Interviewer: The target is the UPF0235 protein DCP37_16315 from Chloroflexota, possibly one domain of it: MAELQVRVTPRAKRNAIELDDDGRIRVRVTAVPERGKANAAVVALIAKTLGLSKRSIAVVRGHTSRDKLIAVDGMDRDEVLERLIG

The starting binder is a nanobody: EVQLVESGGGLVQPGGSLRLSCAASGFTLSKHPMSWVRQAPGKGLEWIGRIFLSGRTDYNPSLKSLVTISRDNSKNTLYLQMNSLRAEDTATYYCARILGIIADGRIAFDIWGQGTTVTVSS

A model of the two together, with the target as the first chain:
């Protein structure tokens, strides 16, 4: 199981997974931050990008924070990073 | 200020070898996947390859036998080793910082160097 620290930007103009200058992963979602909608969009975007089921992706910390810890089941960390950011 | 500066270009004979350098400043090179790209005179950009966060490398299949990408984290510098050079390898060589993967799977670059020119001629 791989874990990823991400910074989420809700209400973005487009969905994207990018690096900031510090090498931290930023996940942009168009979804609003309310009622878990941003969390669901983050999970969906990561799952789609990795080619995994949404059930393989979970927010494990930071459910109400823009700083989140994401768990990925079924893929090792190096492969996850390669697919998400290159 | 975030910057990439390539160096090491020059004139080399066919069959020769050359190592290009890409010095990064304003960010830690090893925290970003990085790429080399070249542009031959009058042609479009050609992707050479990339180095992942892990240090694993991935290359354009047509160039794979001729190039090696490496980095030295203590010097914050990316390298491109080129061997068995041919006239068709004459180009401006750029390093670029990978921003990430956009939603359709394409690689996005956010920082480019100015390039260093390699001329392969007898």
């Amino acid at each position: 199981m791989a874990e990823l620290q991400v910074r989420v930007t809700p209400r973005a103009k487009r969905n994207a997974i990018e690096l900031d200058d510090d090498g931290r992963i930023r996940v942009r979602v168009t979804a609003v931050p309310e009622r878990g909608k941003a969390n669901a969009a983050v999970v969906a975007l990561i799952a789609k990008t990795l080619g995994l089921s949404k059930r393989s992706i979970a927010v494990v910390r930071g459910h109400t924070s823009r700083d989140k810890l994401i768990a990925v089941d079924g893929m090792d960390r190096d492969e996850v990073l390669e697919r998400l950011i290159g | 200020e975030v910057q990439l500066v390539e160096s090491g270009g020059g004139l080399v004979q066919p069959g020769g070898s050359l190592r290009l350098s890409c010095a990064a400043s304003g960010f830690t090179l090893s925290k970003h996947p990085m790429s080399w790209v070249r542009q031959a005179p009058g042609k479009g950009l050609e992707w050479i390859g990339r180095i992942f966060l892990s240090g694993r490398t991935d290359y354009n299949p047509s160039l794979k036998s001729l190039v090696t990408i490496s980095r030295d984290n203590s010097k914050n510098t990316l390298y491109l080793q080129m061997n068995s050079l041919r006239a068709e390898d004459t180009a401006t060589y750029y390093c670029a910082r990978i921003l990430g993967i956009i939603a359709d799977g394409r690689i996005a670059f956010d920082i480019w160097g100015q390039g260093t020119t390699v001329t392969v001629s007898s």

Designer: Nothing here comes from an assay; the structures and all effects on binding are computed predictions.

Interviewer: Numbering sequentially along each chain, the first substitution is F52N, in the binder's CDR2. Does it tighten or loosen the modelled complex?

Designer: It loosens the modelled complex. The phenylalanine ring rests against target E82 and G86, whereas asparagine only grazes E82. Backbone hydrogen bonds appear elsewhere, from binder I101 to target I17 and from binder A103 to target N15, but they apparently cannot make up for the ring. The starting design remains the current lead.

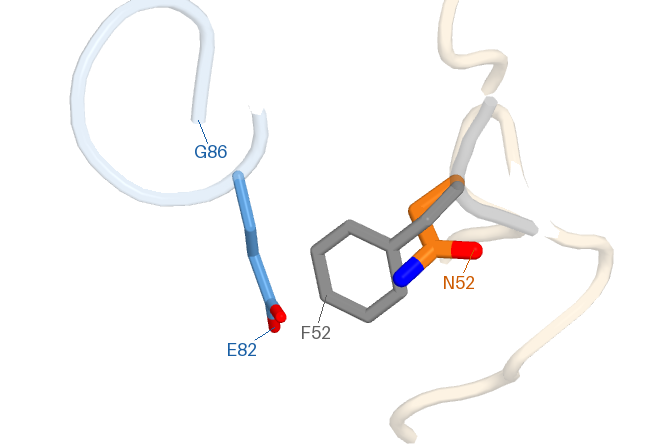
Binder F52N beside target E82 and G86, with the old side chain gray, the new one orange and target residues blue. Each close-up shows one of several predicted models, with close polar atoms joined by dashes; the description keeps to bonds found in a majority of the models.

Interviewer: With I102T, in CDR3, does the binder become less sticky toward the target?

Designer: No, it is predicted to become stickier, and this variant becomes the current lead. Threonine is smaller and more polar than isoleucine, but neither keeps a steady hold on the target, and binder H32 stops leaning on target L19. The contacts do not explain the gain.

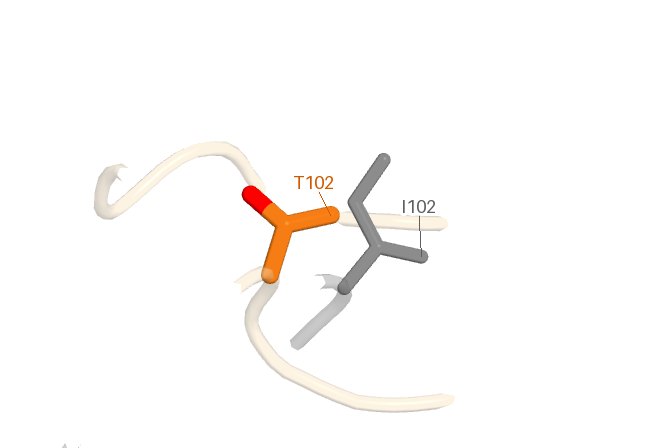
Binder I102T, with no target residue near enough to be drawn.

Interviewer: True or false: compared with the current lead, H32F in CDR1 changes binding very little.

Designer: False; predicted binding deteriorates sharply. Histidine lies against target D21 and hydrogen bonds to its backbone. Phenylalanine spreads over target L19, D20, D21 and G23, but its ring cannot form that bond. This acidic turn seems to value a polar partner more than added hydrophobic surface, so H32 stays.

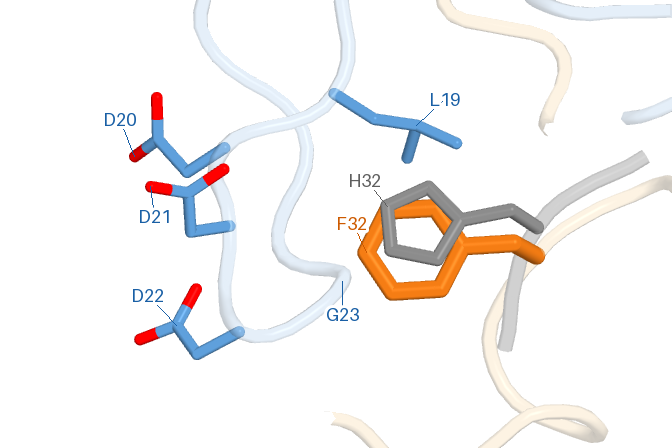
Binder H32F with target L19, D20, D21, D22 and G23.

Interviewer: Does A103S, in CDR3, improve affinity for the target?

Designer: No, predicted affinity is about steady. Alanine has no lasting contact with the target, and the hydroxyl that serine adds finds no lasting partner either. Binder H32 regains its contact with target L19, to no evident benefit. The substitution is not carried forward.

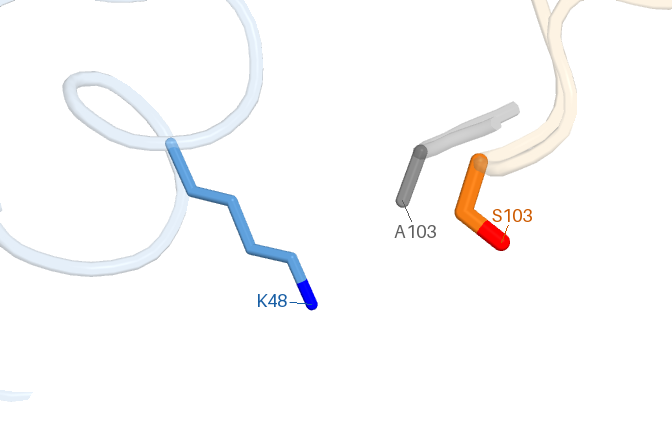
Binder A103S with target K48.

Interviewer: Could I101R, also in CDR3, weaken the interaction?

Designer: Unlikely; it is expected to strengthen it. Isoleucine sits against target L84, I85 and G86. Arginine instead hydrogen bonds to the backbone of target E82 and R83, near the end of the last helix. Helix C-termini expose carbonyl oxygens and favor positive charge, which may be why arginine suits this spot.

The surroundings shift too: binder P33 trades target L19 for I85, binder R50 meets target G86, and binder S54 meets target D78. The current lead now carries I101R and I102T.

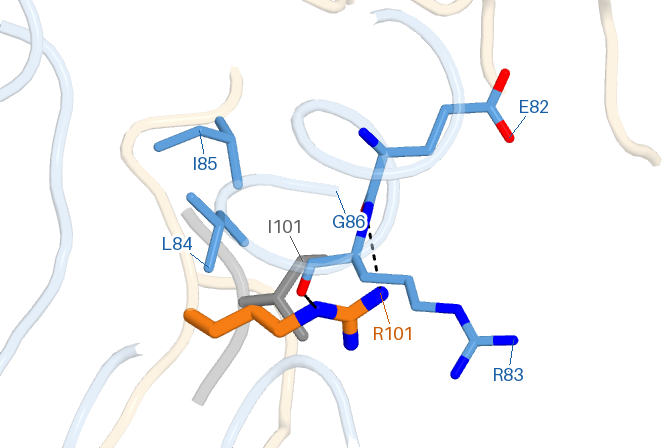
Binder I101R with target E82, R83, L84, I85 and G86.

Interviewer: Does K31L, in CDR1, tighten or loosen the complex?

Designer: Neither; the modelled complex is about as tight as before. Lysine and leucine both just brush target L19, D22 and G23. With so little contact, exchanging a charge for a hydrophobic group seems to matter little, and K31 stays.

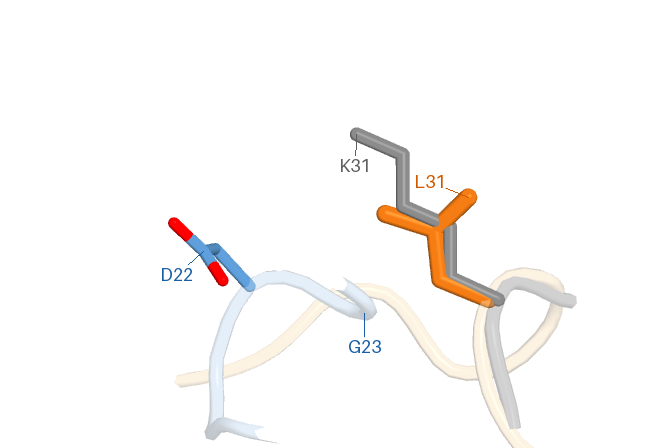
Binder K31L with target D22 and G23.

Interviewer: When F52N is made on the current lead, does the binder become less sticky?

Designer: Yes, less sticky in the prediction. The ring's close fit against target E82 and G86 gives way to glancing contact with both. Binder R50 gains a salt bridge with target E82, but once more a new polar bond elsewhere appears insufficient to replace the broad aromatic surface. F52 is kept.

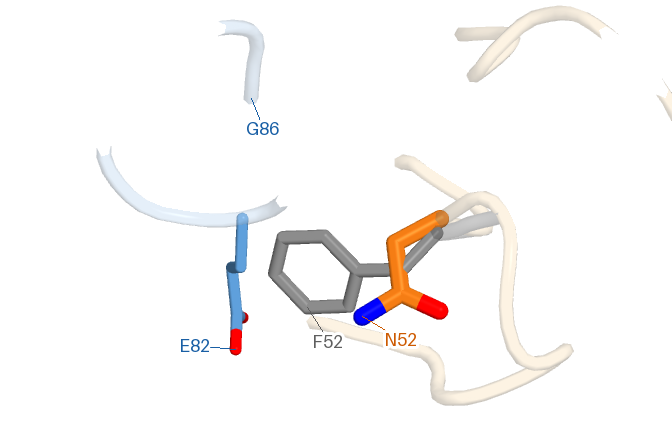
Binder F52N with target E82 and G86.

Interviewer: True or false: R101Y changes binding very little.

Designer: False; computed binding deteriorates greatly. Tyrosine lies against target I85 and G86, without arginine's hydrogen bonds to the backbone of target E82 and R83. Binder P33 moves from target I85 back to L19, binder L53 moves from target L81 to I85, and binder R50 leaves target G86. An aromatic ring seems a poor replacement for a charged hydrogen bond donor at this helix end, so R101 stays.

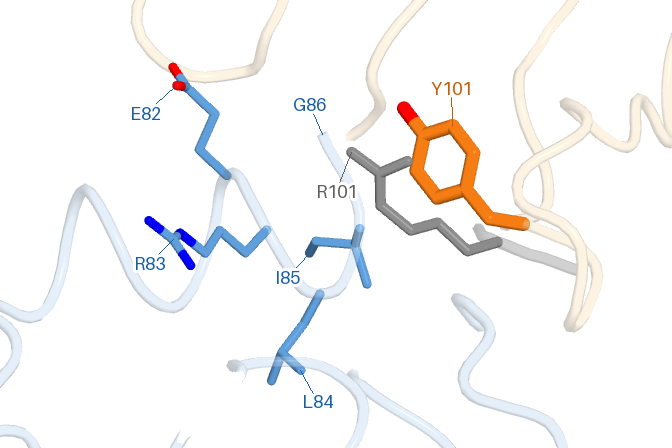
Binder R101Y with target E82, R83, L84, I85 and G86.

Interviewer: Does A103V improve the binder's affinity?

Designer: No, modelled affinity holds roughly level. In the current lead, alanine lightly touches target N15, while the bulkier, branched valine makes no consistent target contact. Its extra hydrophobic surface apparently goes unused, and the variant is set aside.

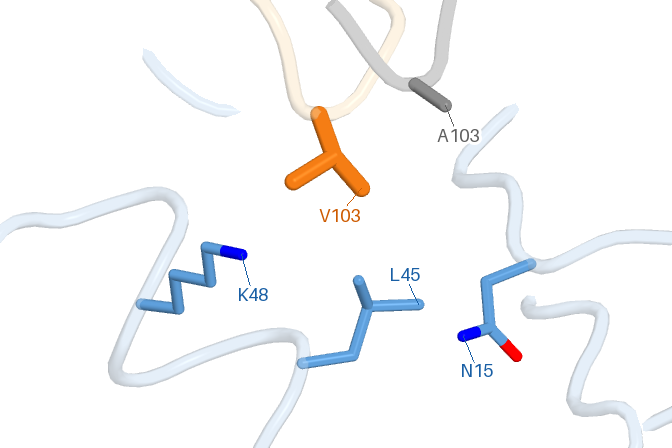
Binder A103V with target N15, L45 and K48.

Interviewer: Could A103G weaken the interaction with the target?

Designer: Unlikely; the prediction is a stronger interaction. Where alanine only skims target N15, glycine makes a backbone-to-backbone hydrogen bond with it, and its backbone also bonds to target K48. Lacking a side chain, glycine can approach closely and adopt angles that strain other residues, which plausibly lets the loop settle onto the target. A103G joins I101R and I102T in the current lead.

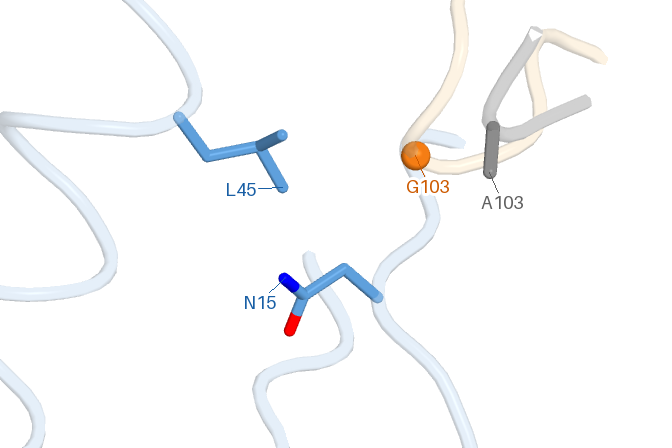
Binder A103G with target N15 and L45.

Interviewer: R101I restores the starting residue at that position. Does it tighten or loosen the complex?

Designer: It loosens the modelled complex a great deal. In the current lead, arginine presses against target R83 and L84, hydrogen bonds to the backbone of R83, and pairs its own backbone with that of target I17. Isoleucine offers only packing against target L84 and I85.

Binder S54, I98 and I107 also lose their respective contacts with target D78, I85 and G86. Arginine thus appears to help seat other parts of the binder, and it is retained.

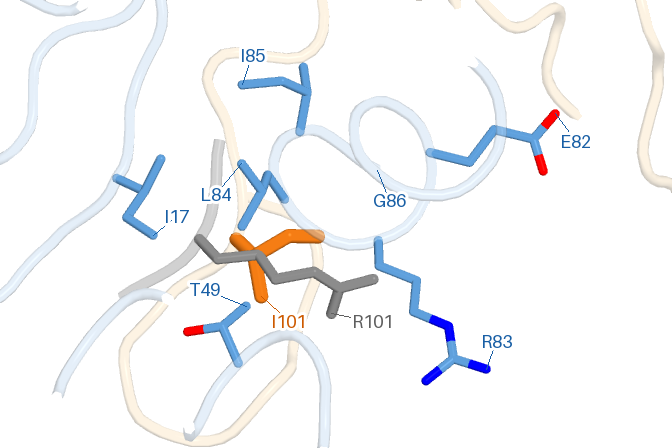
Binder R101I with target I17, T49 and E82 through G86.

Interviewer: With R97G, at the base of CDR3, does the binder become less sticky?

Designer: Yes, it is predicted to be far less sticky. Arginine forms a salt bridge with target D21, which glycine cannot supply. Binder D110 also lies near that aspartate, so the arginine may be offsetting repulsion between two negative charges. The variant cannot be placed reliably on the target, so this reasoning rests on the old contacts alone. R97 stays.

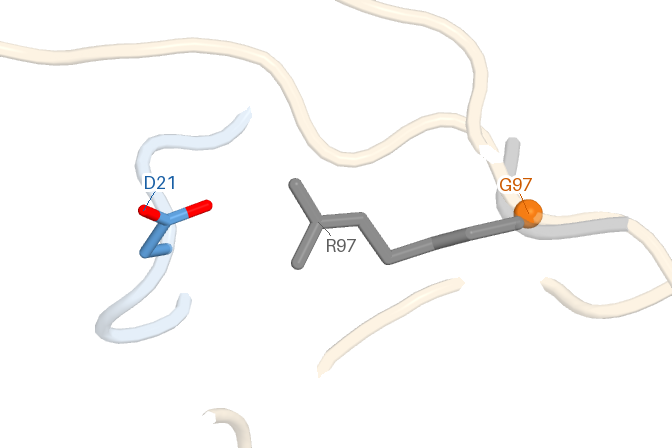
Binder R97G with target D21, the variant overlaid on the earlier design's pose.

Interviewer: True or false: R101M makes very little difference to binding.

Designer: False; predicted binding falls steeply. Methionine keeps the backbone pairing with target I17, but loses the hydrogen bond to target R83 and the packing against R83 and L84. Binder S54 parts from target D78, and binder I98 from target I85. A long, flexible side chain seems inadequate without arginine's polar, charged tip. The current lead stands.

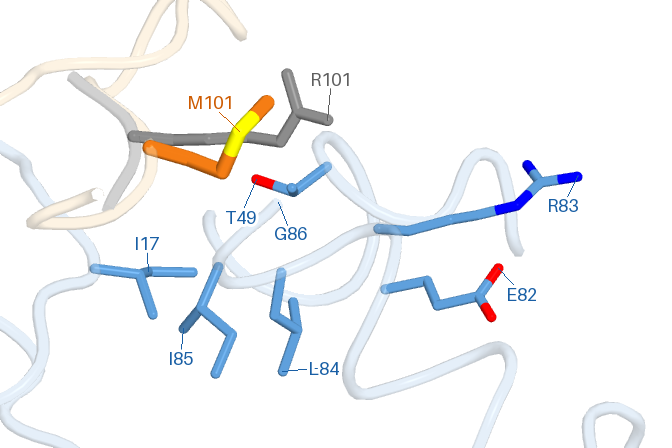
Binder R101M with target I17, T49 and E82 through G86.

Interviewer: Now that the binder carries G103, does K31L improve affinity?

Designer: No, computed affinity is again about the same. Either side chain makes only faint contact with target L19, D22 and G23, so this position still looks peripheral despite the change in CDR3. The current lead keeps its lysine.

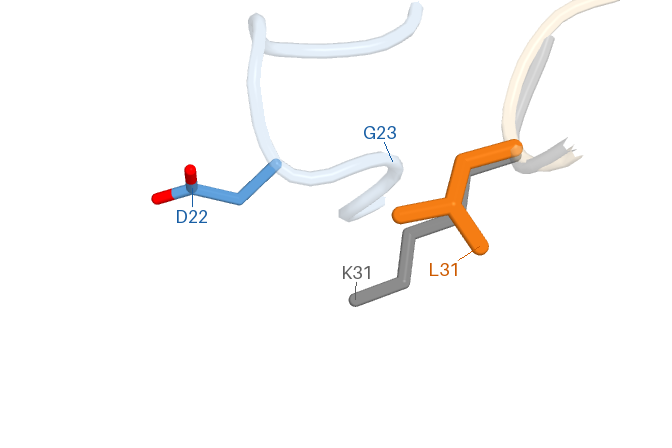
Binder K31L beside target D22 and G23.

Interviewer: Could G100Y, in CDR3, weaken the interaction?

Designer: Yes, it is expected to weaken it severely. Glycine just grazes target I17, E18 and I85, and it sits between binder L99 and R101, whose backbones both pair with the target strand. There may be no room for a tyrosine ring, though the variant's position on the target is too uncertain to confirm that. G100 stays.

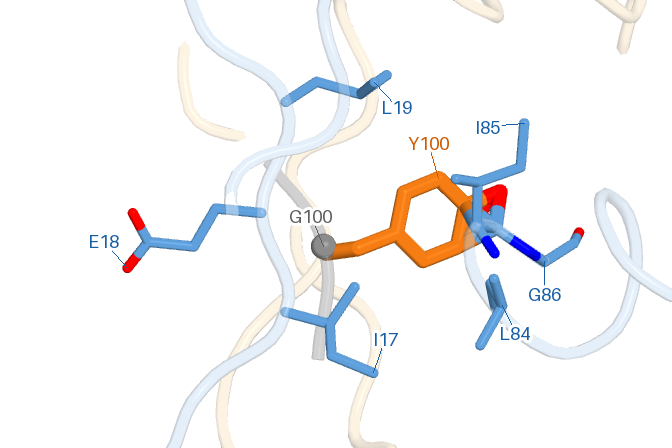
Binder G100Y with target I17 through L19 and L84 through G86.

Interviewer: Does G103R tighten or loosen the complex?

Designer: It loosens the predicted complex. Glycine's backbone hydrogen bonds to target N15 and K48 disappear, and arginine finds no stable contact in exchange. Binder R101 gains a bond to the backbone of target E82, but loses its pairing with target I17 and its packing against target L84. As with alanine, serine and valine, a side chain here seems to hinder the close approach that glycine allows. G103 is kept.

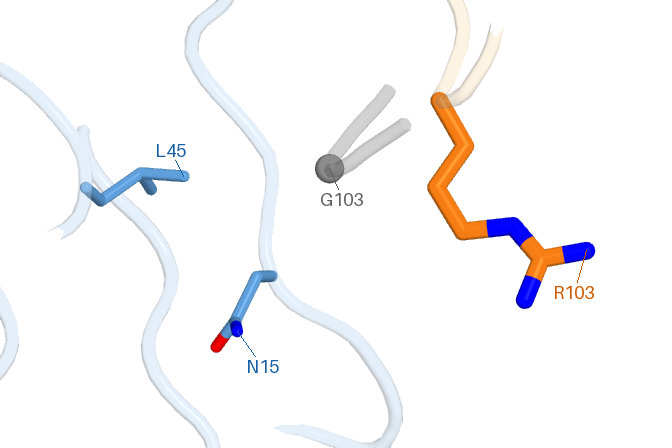
Binder G103R with target N15 and L45.

Interviewer: With R101E, does the binder become less sticky toward the target?

Designer: Yes, much less sticky in the model. Glutamate preserves the backbone pairing with target I17 but none of arginine's contacts with target R83 and L84. Binder I98 comes away from target I85, and binder I107 from target G86. A carboxylate cannot donate hydrogen bonds to carbonyls, and its negative charge probably suits the helix end poorly. Since neutral replacements also fare badly, losing arginine's bonding is the likelier common cause. R101 remains.

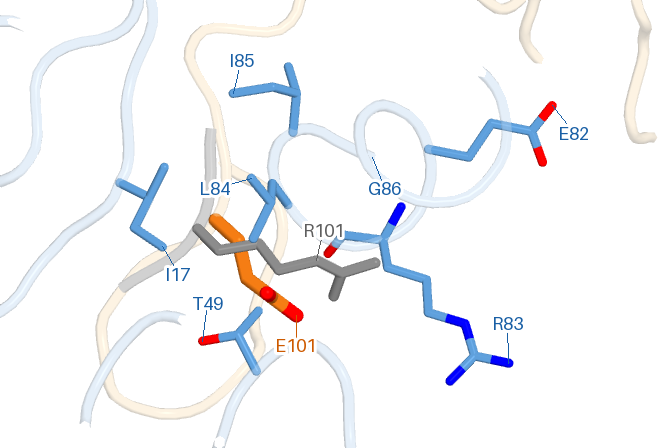
Binder R101E with target I17, T49 and E82 through G86.

Interviewer: True or false: R56N, in CDR2, changes binding very little.

Designer: True, according to the prediction. Arginine's salt bridge with target E82 becomes a hydrogen bond from asparagine to the same residue. A neutral polar partner seems to serve about as well as a charged one here. With no clear gain, R56 stays.

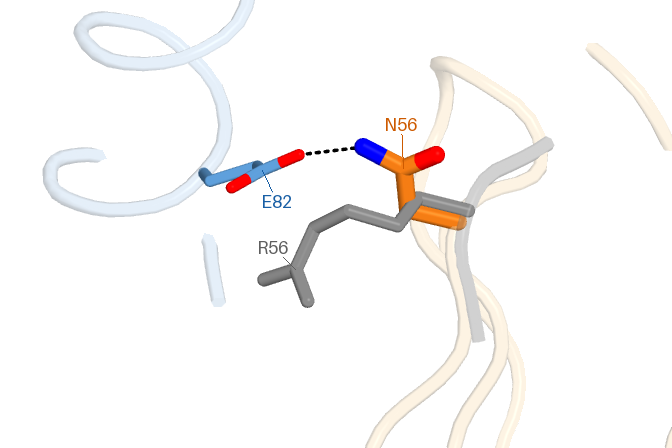
Binder R56N with target E82.

Interviewer: Does I107V, in CDR3, improve affinity?

Designer: No, predicted affinity is essentially steady. Isoleucine rests on target G86, while valine, one carbon smaller, only skims target I85 and G86. That bit of packing appears to contribute little, and the substitution is not adopted.

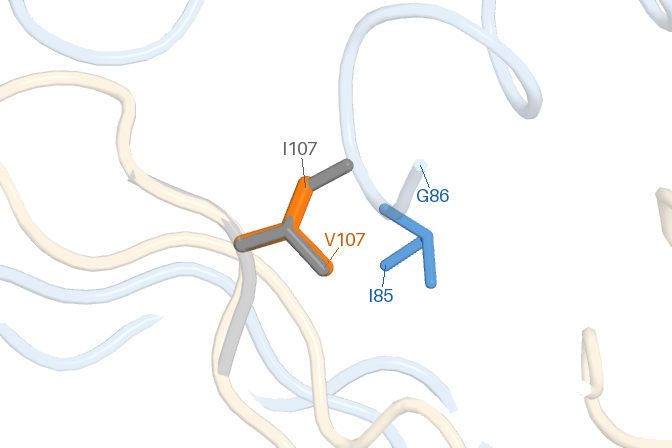
Binder I107V with target I85 and G86.

Interviewer: Which design is best overall?

Designer: The one carrying I101R, I102T and A103G. It is predicted to bind far better than the starting nanobody, and its interface is modelled with confidence. Its sequence is: EVQLVESGGGLVQPGGSLRLSCAASGFTLSKHPMSWVRQAPGKGLEWIGRIFLSGRTDYNPSLKSLVTISRDNSKNTLYLQMNSLRAEDTATYYCARILGRTGDGRIAFDIWGQGTTVTVSS

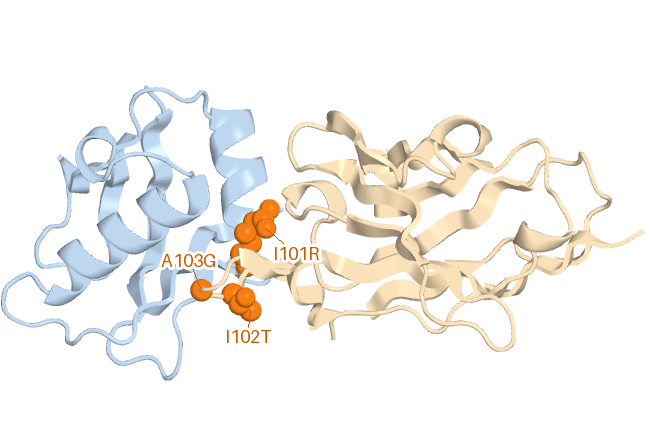
The whole final complex, with the target pale blue, the binder pale orange and the side chains that differ from the start as orange spheres.

Interviewer: What does this target want from a binder?

Designer: The predictions favor a CDR3 that hydrogen bonds to the target's backbone, with binder L99, R101 and G103 pairing with target L19, I17 and N15 respectively. At binder position 101 they favor arginine, which also engages the helix end around target R83, over isoleucine, methionine, tyrosine or glutamate. They favor glycine at 103, glycine over tyrosine at 100, and threonine over isoleucine at 102, though no contact accounts for that last preference.

Around this core, the predictions favor meeting target D21 with the positive charge of binder R97 and the hydrogen bonding ring of binder H32, and covering target E82 and G86 with the aromatic binder F52. Binder positions 31, 56 and 107 tolerate the substitutions tried. The changes to avoid, on these predictions, are adding large side chains at binder positions 100 and 103, removing the arginine at 97 or 101, shrinking F52 to a small polar residue, and giving up the hydrogen bond of H32 for more hydrophobic contact.